User: The target is a CoA-binding domain-containing protein.

Target sequence: MQHDTYEPDYLRKILTDVKTIALLGASPNPDRPSHGVMRFLLSKGYRVFPVNPGQAGKEILGQKVYARLADIPEAIDMIDVFRAPEYLSAIVEEAILLPDRPSVIWGQLSVRDDNAAAKAEAYGMDVVMDRCPAIEYPRLNIAR

Starting minibinder: MTPEELIEAAKSFGPITLEMLKIAVRYLSGEPELILSEEEDEEENEETLKFYRAFYRRLLEVIEERLQ

Backbone model:
Amino acid sequence: MQHDTYEPDYLRKILTDVKTIALLGASPNPDRPSHGVMRFLLSKGYRVFPVNPGQAGKEILGQKVYARLADIPEAIDMIDVFRAPEYLSAIVEEAILLPDRPSVIWGQLSVRDDNAAAKAEAYGMDVVMDRCPAIEYPRLNIAR
Amino acid sequence: MTPEELIEAAKSFGPITLEMLKIAVRYLSGEPELILSEEEDEEENEETLKFYRAFYRRLLEVIEERLQ
């Protein structure tokens, strides 16, 4: 798939169907965008599993923090990535190896690697890059 | 484009986008340390600063596109 633009129905279906989200790059610092976006996702009824090795065992916005994706005790529908694009390929490889593989990789604003996206798509995952759910959700008038 | 126009565009996406815009303005205007963590070493903090600089530039572009 080309990732320069997305059809509204592609994004709308993803945000409507996803229920569980692993948030890579989660932070207790309210001045980091990952904190505000996590708060947004929780407010919309998504179940959010923050991932941050340095915060593992603590809580962010009332949610237990996990060191890595594999430690999350539930199937994850979407991975929301707050990491530099250079990490996206390794994150996709990690996701592929999960017992219950996620259906979506969502790269945040500025997070884009077309080769990593093609790899995820070859394993049947949907990919969104360089977008933010806190922006797209209200823009698409999603009802939850 | 005026600050008032940016604020109204960000509000149209909701309160989280407005919050992010306010933080982006502080970050880009000379307060990048506001996103640092005591629990991260100097290399981790530098990588974090670089990432969020790119993030905030993209955020401003998205908000500005709404006005056009």
């Amino acid at each position: 798939m080309q990732h320069d633009t997305y059809e509204p129905d592609y994004l709308r279906k993803i945000l409507t169907d996803v229920k569980t989200i692993a948030l890579l790059g989660a932070s207790p610092n309210p001045d980091r965008p990952s904190h505000g976006v996590m708060r947004f996702l929780l407010s919309k009824g998504y179940r959010v599993f923050p991932v941050n090795p340095g915060q593992a065992g603590k809580e962010i916005l009332g949610q237990k923090v996990y060191a890595r994706l594999a430690d999350i005790p539930e199937a994850i529908d979407m991975i929301d990535v707050f990491r530099a694009p250079e990490y996206l390929s390794a994150i996709v490889e990690e996701a592929i190896l999960l017992p219950d593989r996620p259906s979506v990789i969502w790269g945040q604003l500025s997070v884009r690697d077309d080769n990593a996206a093609a790899k995820a798509e070859a394993y049947g995952m949907d990919v969104v890059m360089d977008r933010c759910p806190a922006i797209e959700y209200p823009r698409l008038n999603i009802a939850r | 484009m005026t600050p008032e126009e940016l604020i109204e565009a960000a509000k149209s996406f909701g309160p989280i986008t407005l919050e992010m815009l306010k933080i982006a303005v502080r970050y880009l205007s000379g307060e990048p340390e506001l996103i640092l963590s005591e629990e991260e070493d100097e290399e981790e903090n530098e990588e974090t600063l670089k990432f969020y600089r790119a993030f905030y530039r993209r955020l401003l572009e998205v908000i500005e596109e709404r006005l056009q």

Nothing here is measured in a lab: structures and outcomes alike are computed predictions.

Is the binder substitution F55R good or bad for binding?

Advisor: Very bad, as predicted. F55, in helix 3, rests against target P33, F82, Q108 and L109. With arginine, the binder cannot be placed reliably, probably because a charge suits this largely nonpolar patch poorly.

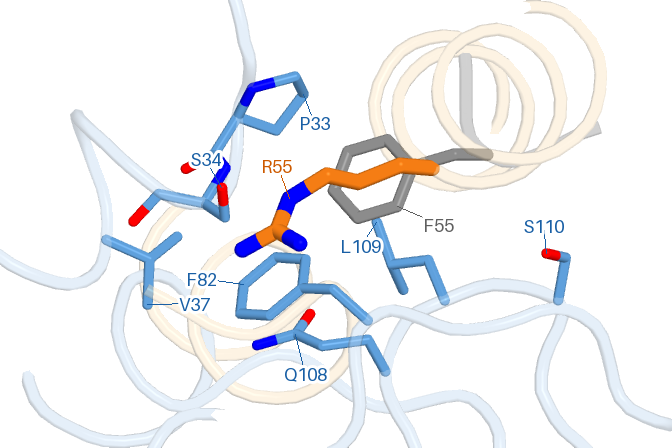
F55R overlaid on the earlier pose near target P33, F82 and L109, with the old side chain gray, the new one orange and target residues blue. Here and below, any dashes link polar atoms that lie close in one sampled model; the text follows the consensus of the predictions, so the two can differ.

User: Does the binder bind better with A54R?

Advisor: No, predicted binding is about the same. A54 in helix 3 only grazes target S110, while arginine reaches target P85 and forms a salt bridge with E86. These contacts bring no evident benefit, so the starting design remains the incumbent.

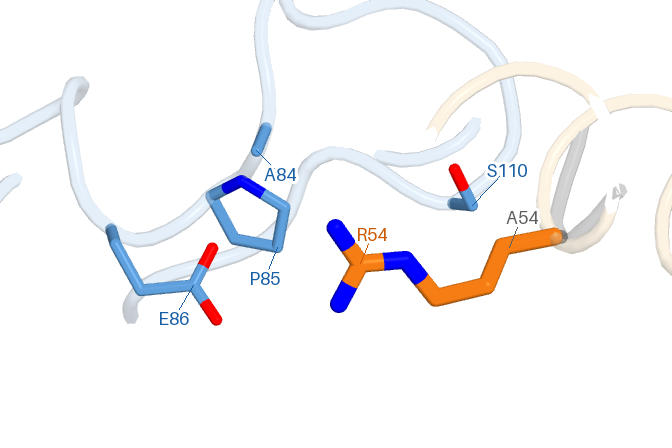
A54R with target P85, E86 and S110.

User: Is E19Y an improvement over the incumbent?

Advisor: No, it is predicted to be on par and is not kept. This helix 2 position trades a salt bridge with target R39 for a hydrogen bond to the target's P30 backbone, apparently an even exchange.

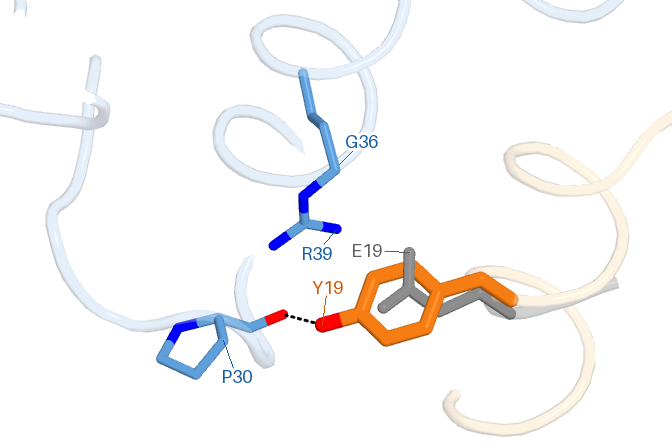
E19Y with target P30, G36 and R39.

User: In what direction, if any, would I23L+P32K move binding?

Advisor: Upward in the prediction, making this design the incumbent. Position 23 in helix 2 touches target D31 with either side chain. In the binder's loop, P32 has no lasting contact, whereas lysine forms a salt bridge with D31. That pairing plausibly helps, though neither substitution is tested alone.

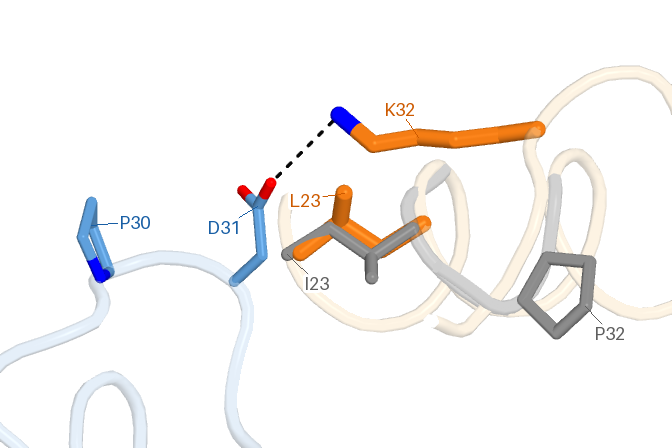
I23L+P32K with target P30 and D31.

User: Good or bad for binding: F51L?

Advisor: Good, by the prediction, and it is carried forward. F51 in helix 3 contacts target F82, R83, A84 and V111; leucine keeps F82 and R83. Elsewhere, binder F13 gains target I135 and P138. The smaller side chain may let the binder settle better as a whole.

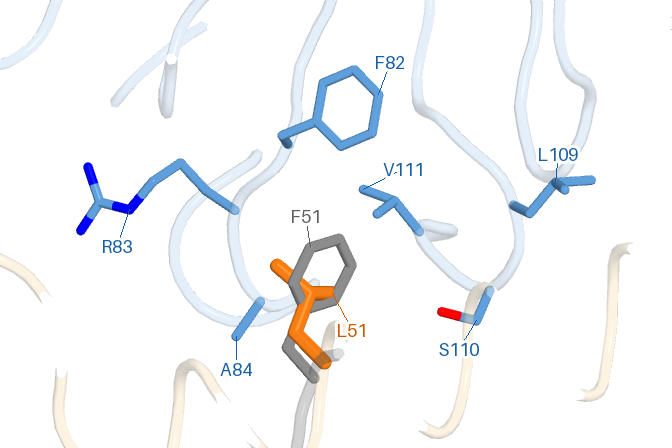
F51L with target F82, R83, A84 and V111.

User: Does the binder bind better with E44Y+R58D?

Advisor: No, predicted binding is far worse. Both helix 3 positions lose salt bridges, E44 with target R32 and R58 with target D130. The tyrosine finds no stable partner, and the aspartate, although hydrogen-bonded to target S110, sits near D130, which may repel it.

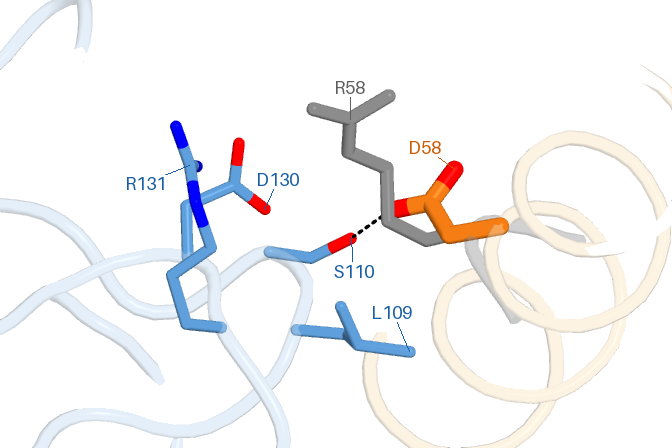
R58D with target L109, S110, D130 and R131.

User: Is E42R+L59V an improvement over the incumbent?

Advisor: No, it is a large predicted step backward. In helix 3, position 42 only brushes target G54 either way. L59 touches target L109 and I135, but valine reaches only L109, and binder F13 loses target I135 and P138. Thinner nonpolar packing may be responsible, though the charge reversal could also matter.

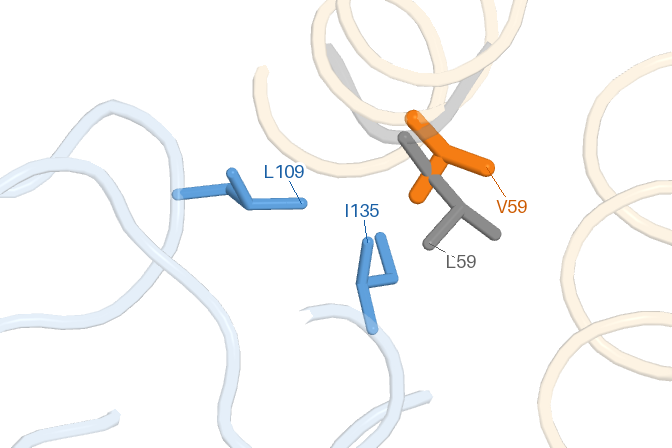
L59V with target L109 and I135.

User: Which way, if any, would K32N+D41Q move binding?

Advisor: Sharply downward, the prediction says. The binder's loop loses K32's salt bridge with target D31, along with D41's contact with target P28 and hydrogen bond to N52. Neither new amide finds a steady partner, suggesting a less well anchored loop.

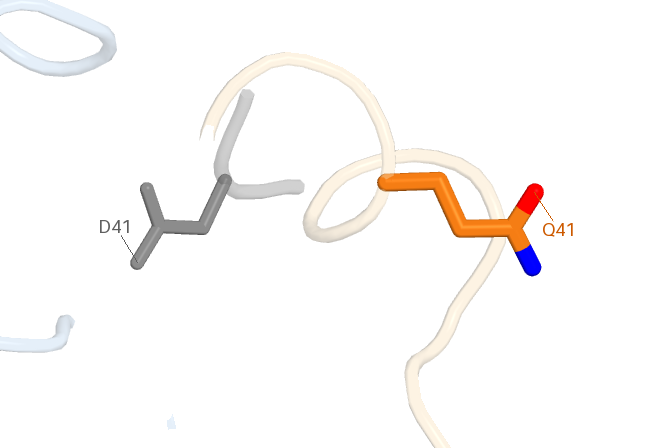
D41Q, with the old binder overlaid on the new pose and no target residue near enough to draw.

User: Good or bad for binding: Y27I+R58E?

Advisor: Good, as modelled, and this design becomes the incumbent. Position 27 in helix 2 hardly meets the target before or after. R58 pairs with target D130 but lies near the like-charged R131; glutamate keeps target L109 and adds I135, although near the like-charged E136.

The binder also shifts, bringing its F13, L34 and S37 to target R139, D31 and N29, respectively. The gain may come from this new seating, and neither substitution can be credited alone.

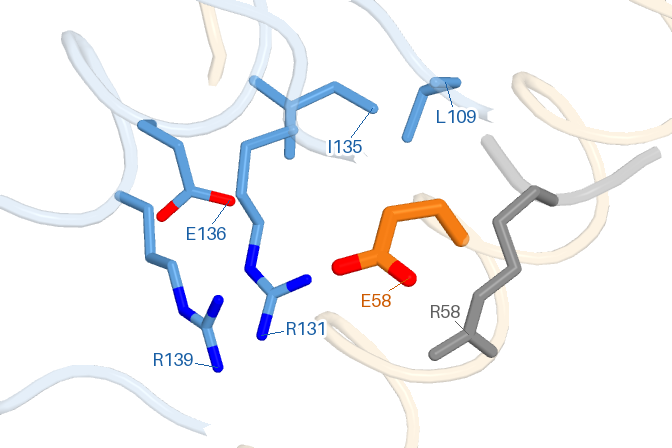
R58E near target L109, R131, I135 and E136, with the old binder overlaid on the new pose.

User: Does the binder bind better with L34I+E40G?

Advisor: No, it is expected to bind worse. In the loop, isoleucine only skims target D31, where leucine packs, and glycine removes E40's hydrogen bond to target N29 and salt bridge with R32. The pose shifts, perhaps because both holds loosen.

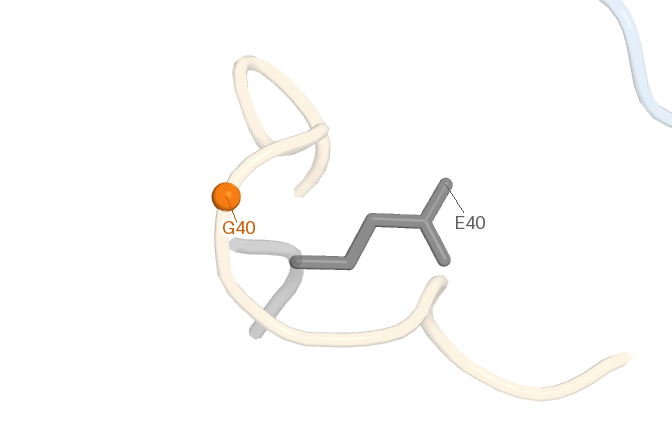
E40G, with the old binder overlaid on the new pose and no target residue within drawing range.

User: Is E40K+L51F an improvement over the incumbent?

Advisor: No, it is a predicted step backward. Lysine loses E40's links to target N29 and R32, as might be expected of a positive charge replacing an arginine's partner. L51 now lies against target P33, F82, Q108 and L109, and phenylalanine keeps all but F82. Either loss could contribute.

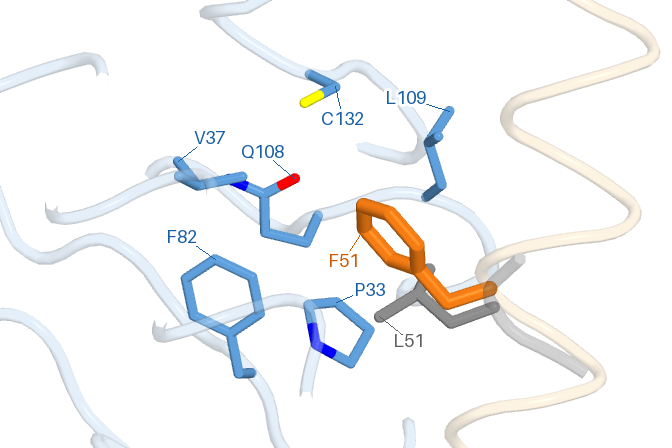
L51F with target P33, F82, Q108 and L109.

User: In what direction, if any, would L51V+R66M move binding?

Advisor: Downward, as computed. The pose shifts, and valine touches target A84 in place of leucine's whole patch. In helix 3, M66 trades arginine's hydrogen bond to the target's R139 backbone for packing against I135 and R139, apparently too little to compensate.

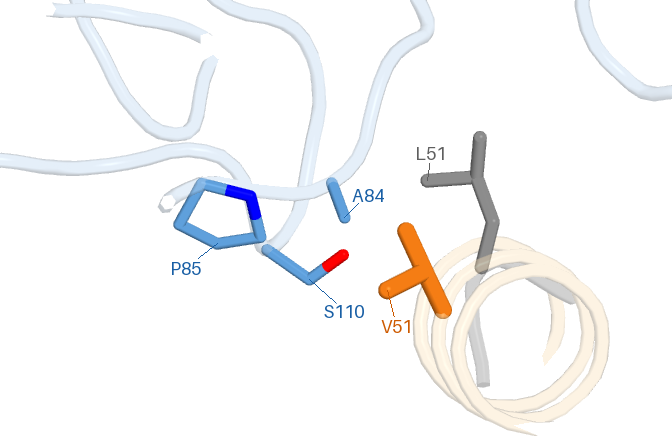
L51V near target A84, P85 and S110, with the old binder overlaid on the new pose.

User: Good or bad for binding: Y52H+F55Y?

Advisor: Very bad, according to the prediction. In helix 3, Y52 hydrogen-bonds to the target's D31 backbone and lies against P33, while F55 contacts target L109, C132 and I135. Histidine may be too short for that bond, and a hydroxyl at 55 may be costly to bury. With no reliable pose for this design, both ideas are conjecture.

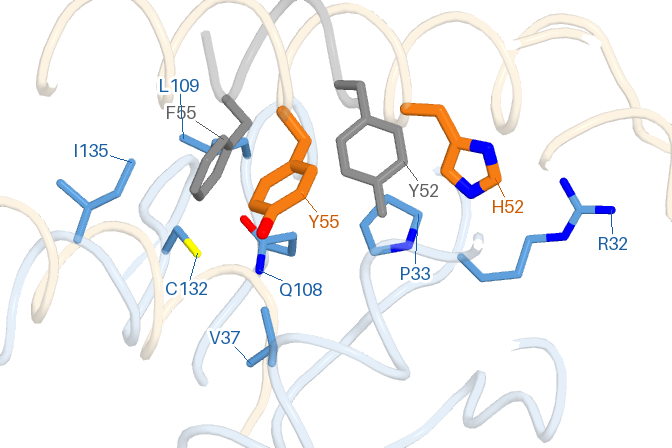
Y52H+F55Y overlaid on the earlier pose near target P33, L109, C132 and I135.

User: Does the binder bind better with F13H+K50E?

Advisor: No, modelled binding is much worse. F13 in helix 1 contacts target P138 and R139, while the more polar histidine keeps only P138. Position 50 in helix 3 loses just a faint touch on target S110. The binder also shifts and loses loop links to target N29 and R32, so the harm may extend beyond either site.

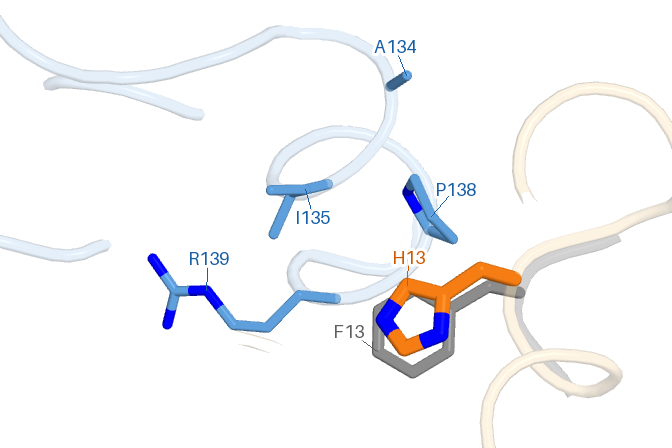
F13H with target I135, P138 and R139.

User: Is L51A an improvement over the incumbent?

Advisor: No, it is a large step backward in predicted binding. Alanine gives up target P33, F82, Q108 and L109, merely grazing S110 as the pose shifts. Since leucine also outranks phenylalanine, the site seems to prefer a medium-sized nonpolar side chain.

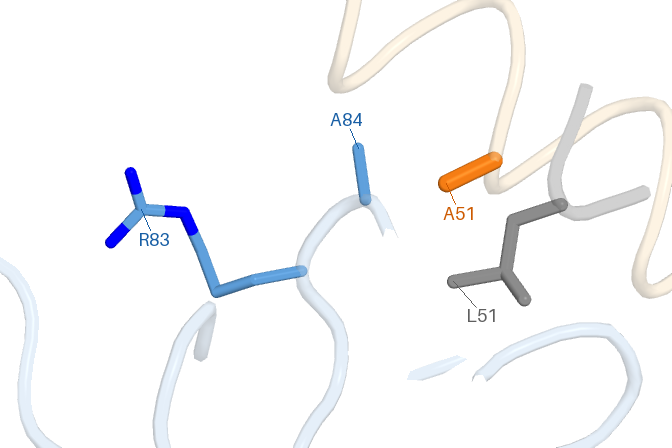
L51A near target R83 and A84, with the old binder overlaid on the new pose.

User: Which way, if any, would S37E+E44S move binding?

Advisor: Steeply downward, as predicted. In the loop, E37 still touches target N29 but lacks serine's hydrogen bond, while S44 loses E44's slight contact with target R32. The binder moves and its E40 lets go of both N29 and R32, suggesting that this polar network depends on close fit.

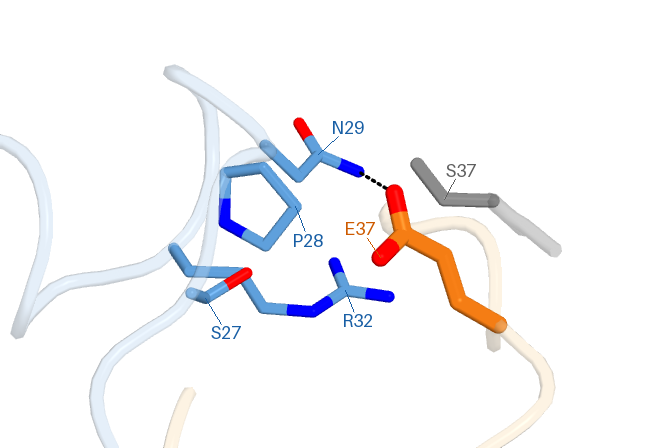
S37E with target S27, P28, N29 and R32.

User: Good or bad for binding: V62D?

Advisor: Bad, in the prediction. V62 in helix 3 leans against target R139. Aspartate forms no salt bridge with that arginine and only skims target L109 and I135 in a shifted pose. A charge probably suits these nonpolar neighbors poorly.

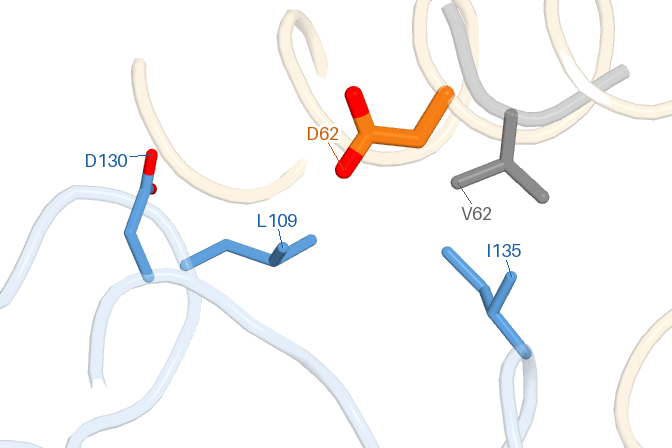
V62D near target L109, D130 and I135, with the old binder overlaid on the new pose.

User: Does the binder bind better with L34Y?

Advisor: No, predicted binding is worse. Both side chains lie against target D31, so that contact does not explain the drop. Binder S37 loses its hydrogen bond to target N29, hinting that the ring disturbs the loop.

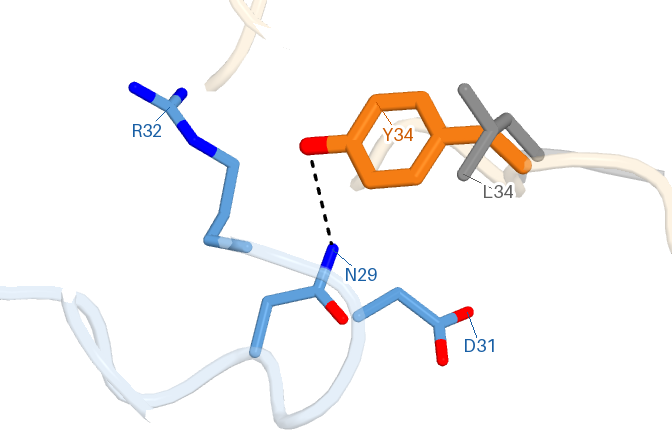
L34Y with target N29, D31 and R32.

User: Is L34V an improvement over the incumbent?

Advisor: No, it is a major predicted step backward. Valine loses target D31 and scarcely reaches R32. The pose shifts, breaking binder S37's bond to target N29 and binder E40's salt bridge with R32. Together with the isoleucine and tyrosine designs, this suggests that leucine's particular shape matters.

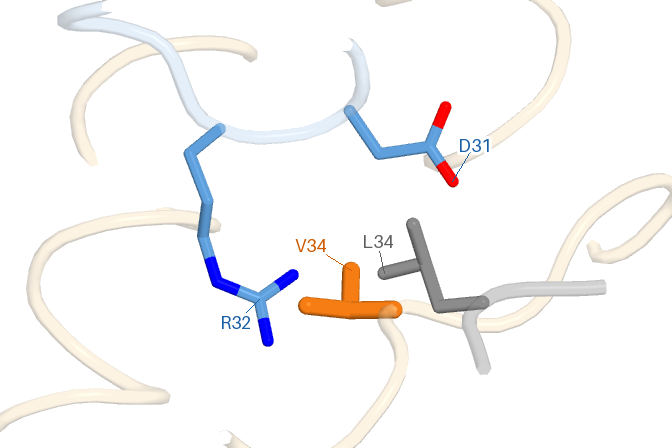
L34V with target D31 and R32.

User: Which design ranks best overall?

Advisor: The one carrying I23L+Y27I+P32K+F51L+R58E. It has a confidently modelled interface and is predicted to bind far better than the start.

Its sequence: MTPEELIEAAKSFGPITLEMLKLAVRILSGEKELILSEEEDEEENEETLKLYRAFYRELLEVIEERLQ

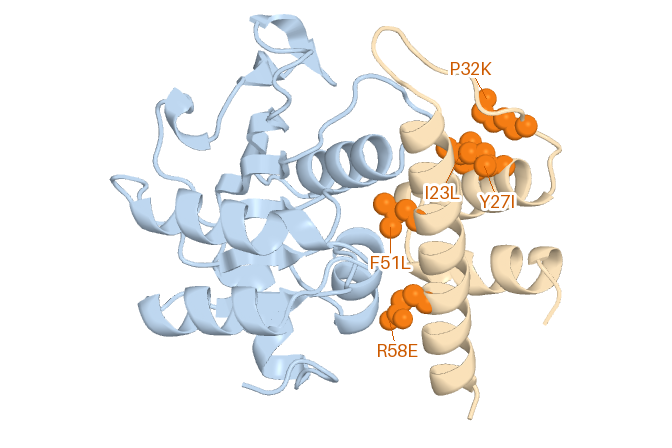
The whole final complex, with the target pale blue, the binder pale orange and side chains that differ from the start as orange spheres.

User: What does this target want from a binder?

Advisor: The predictions favor a largely nonpolar face on helix 3: leucine at 51 against target P33, F82 and L109, phenylalanine at 55 against target L109, C132 and I135, and tyrosine at 52 bonding to the target's D31 backbone. Binder L59, V62 and F13 extend the packing across target I135, P138 and R139.

In the binder's loop, they favor lysine at 32 and leucine at 34 for target D31, serine at 37 for target N29, and glutamate at 40 for target R32. Several of these preferences rest on paired substitutions; those at binder positions 34, 51, 55 and 62 have support from single ones.

They disfavor arginine at 55, aspartate at 62, larger or smaller replacements for L34 and L51, and removing the loop's polar anchors. Binder positions 19 and 54 each tolerate a substitution in the starting design. At 58, the glutamate design gains while the aspartate design loses heavily, each with a different second substitution, so charge alone is a poor guide there.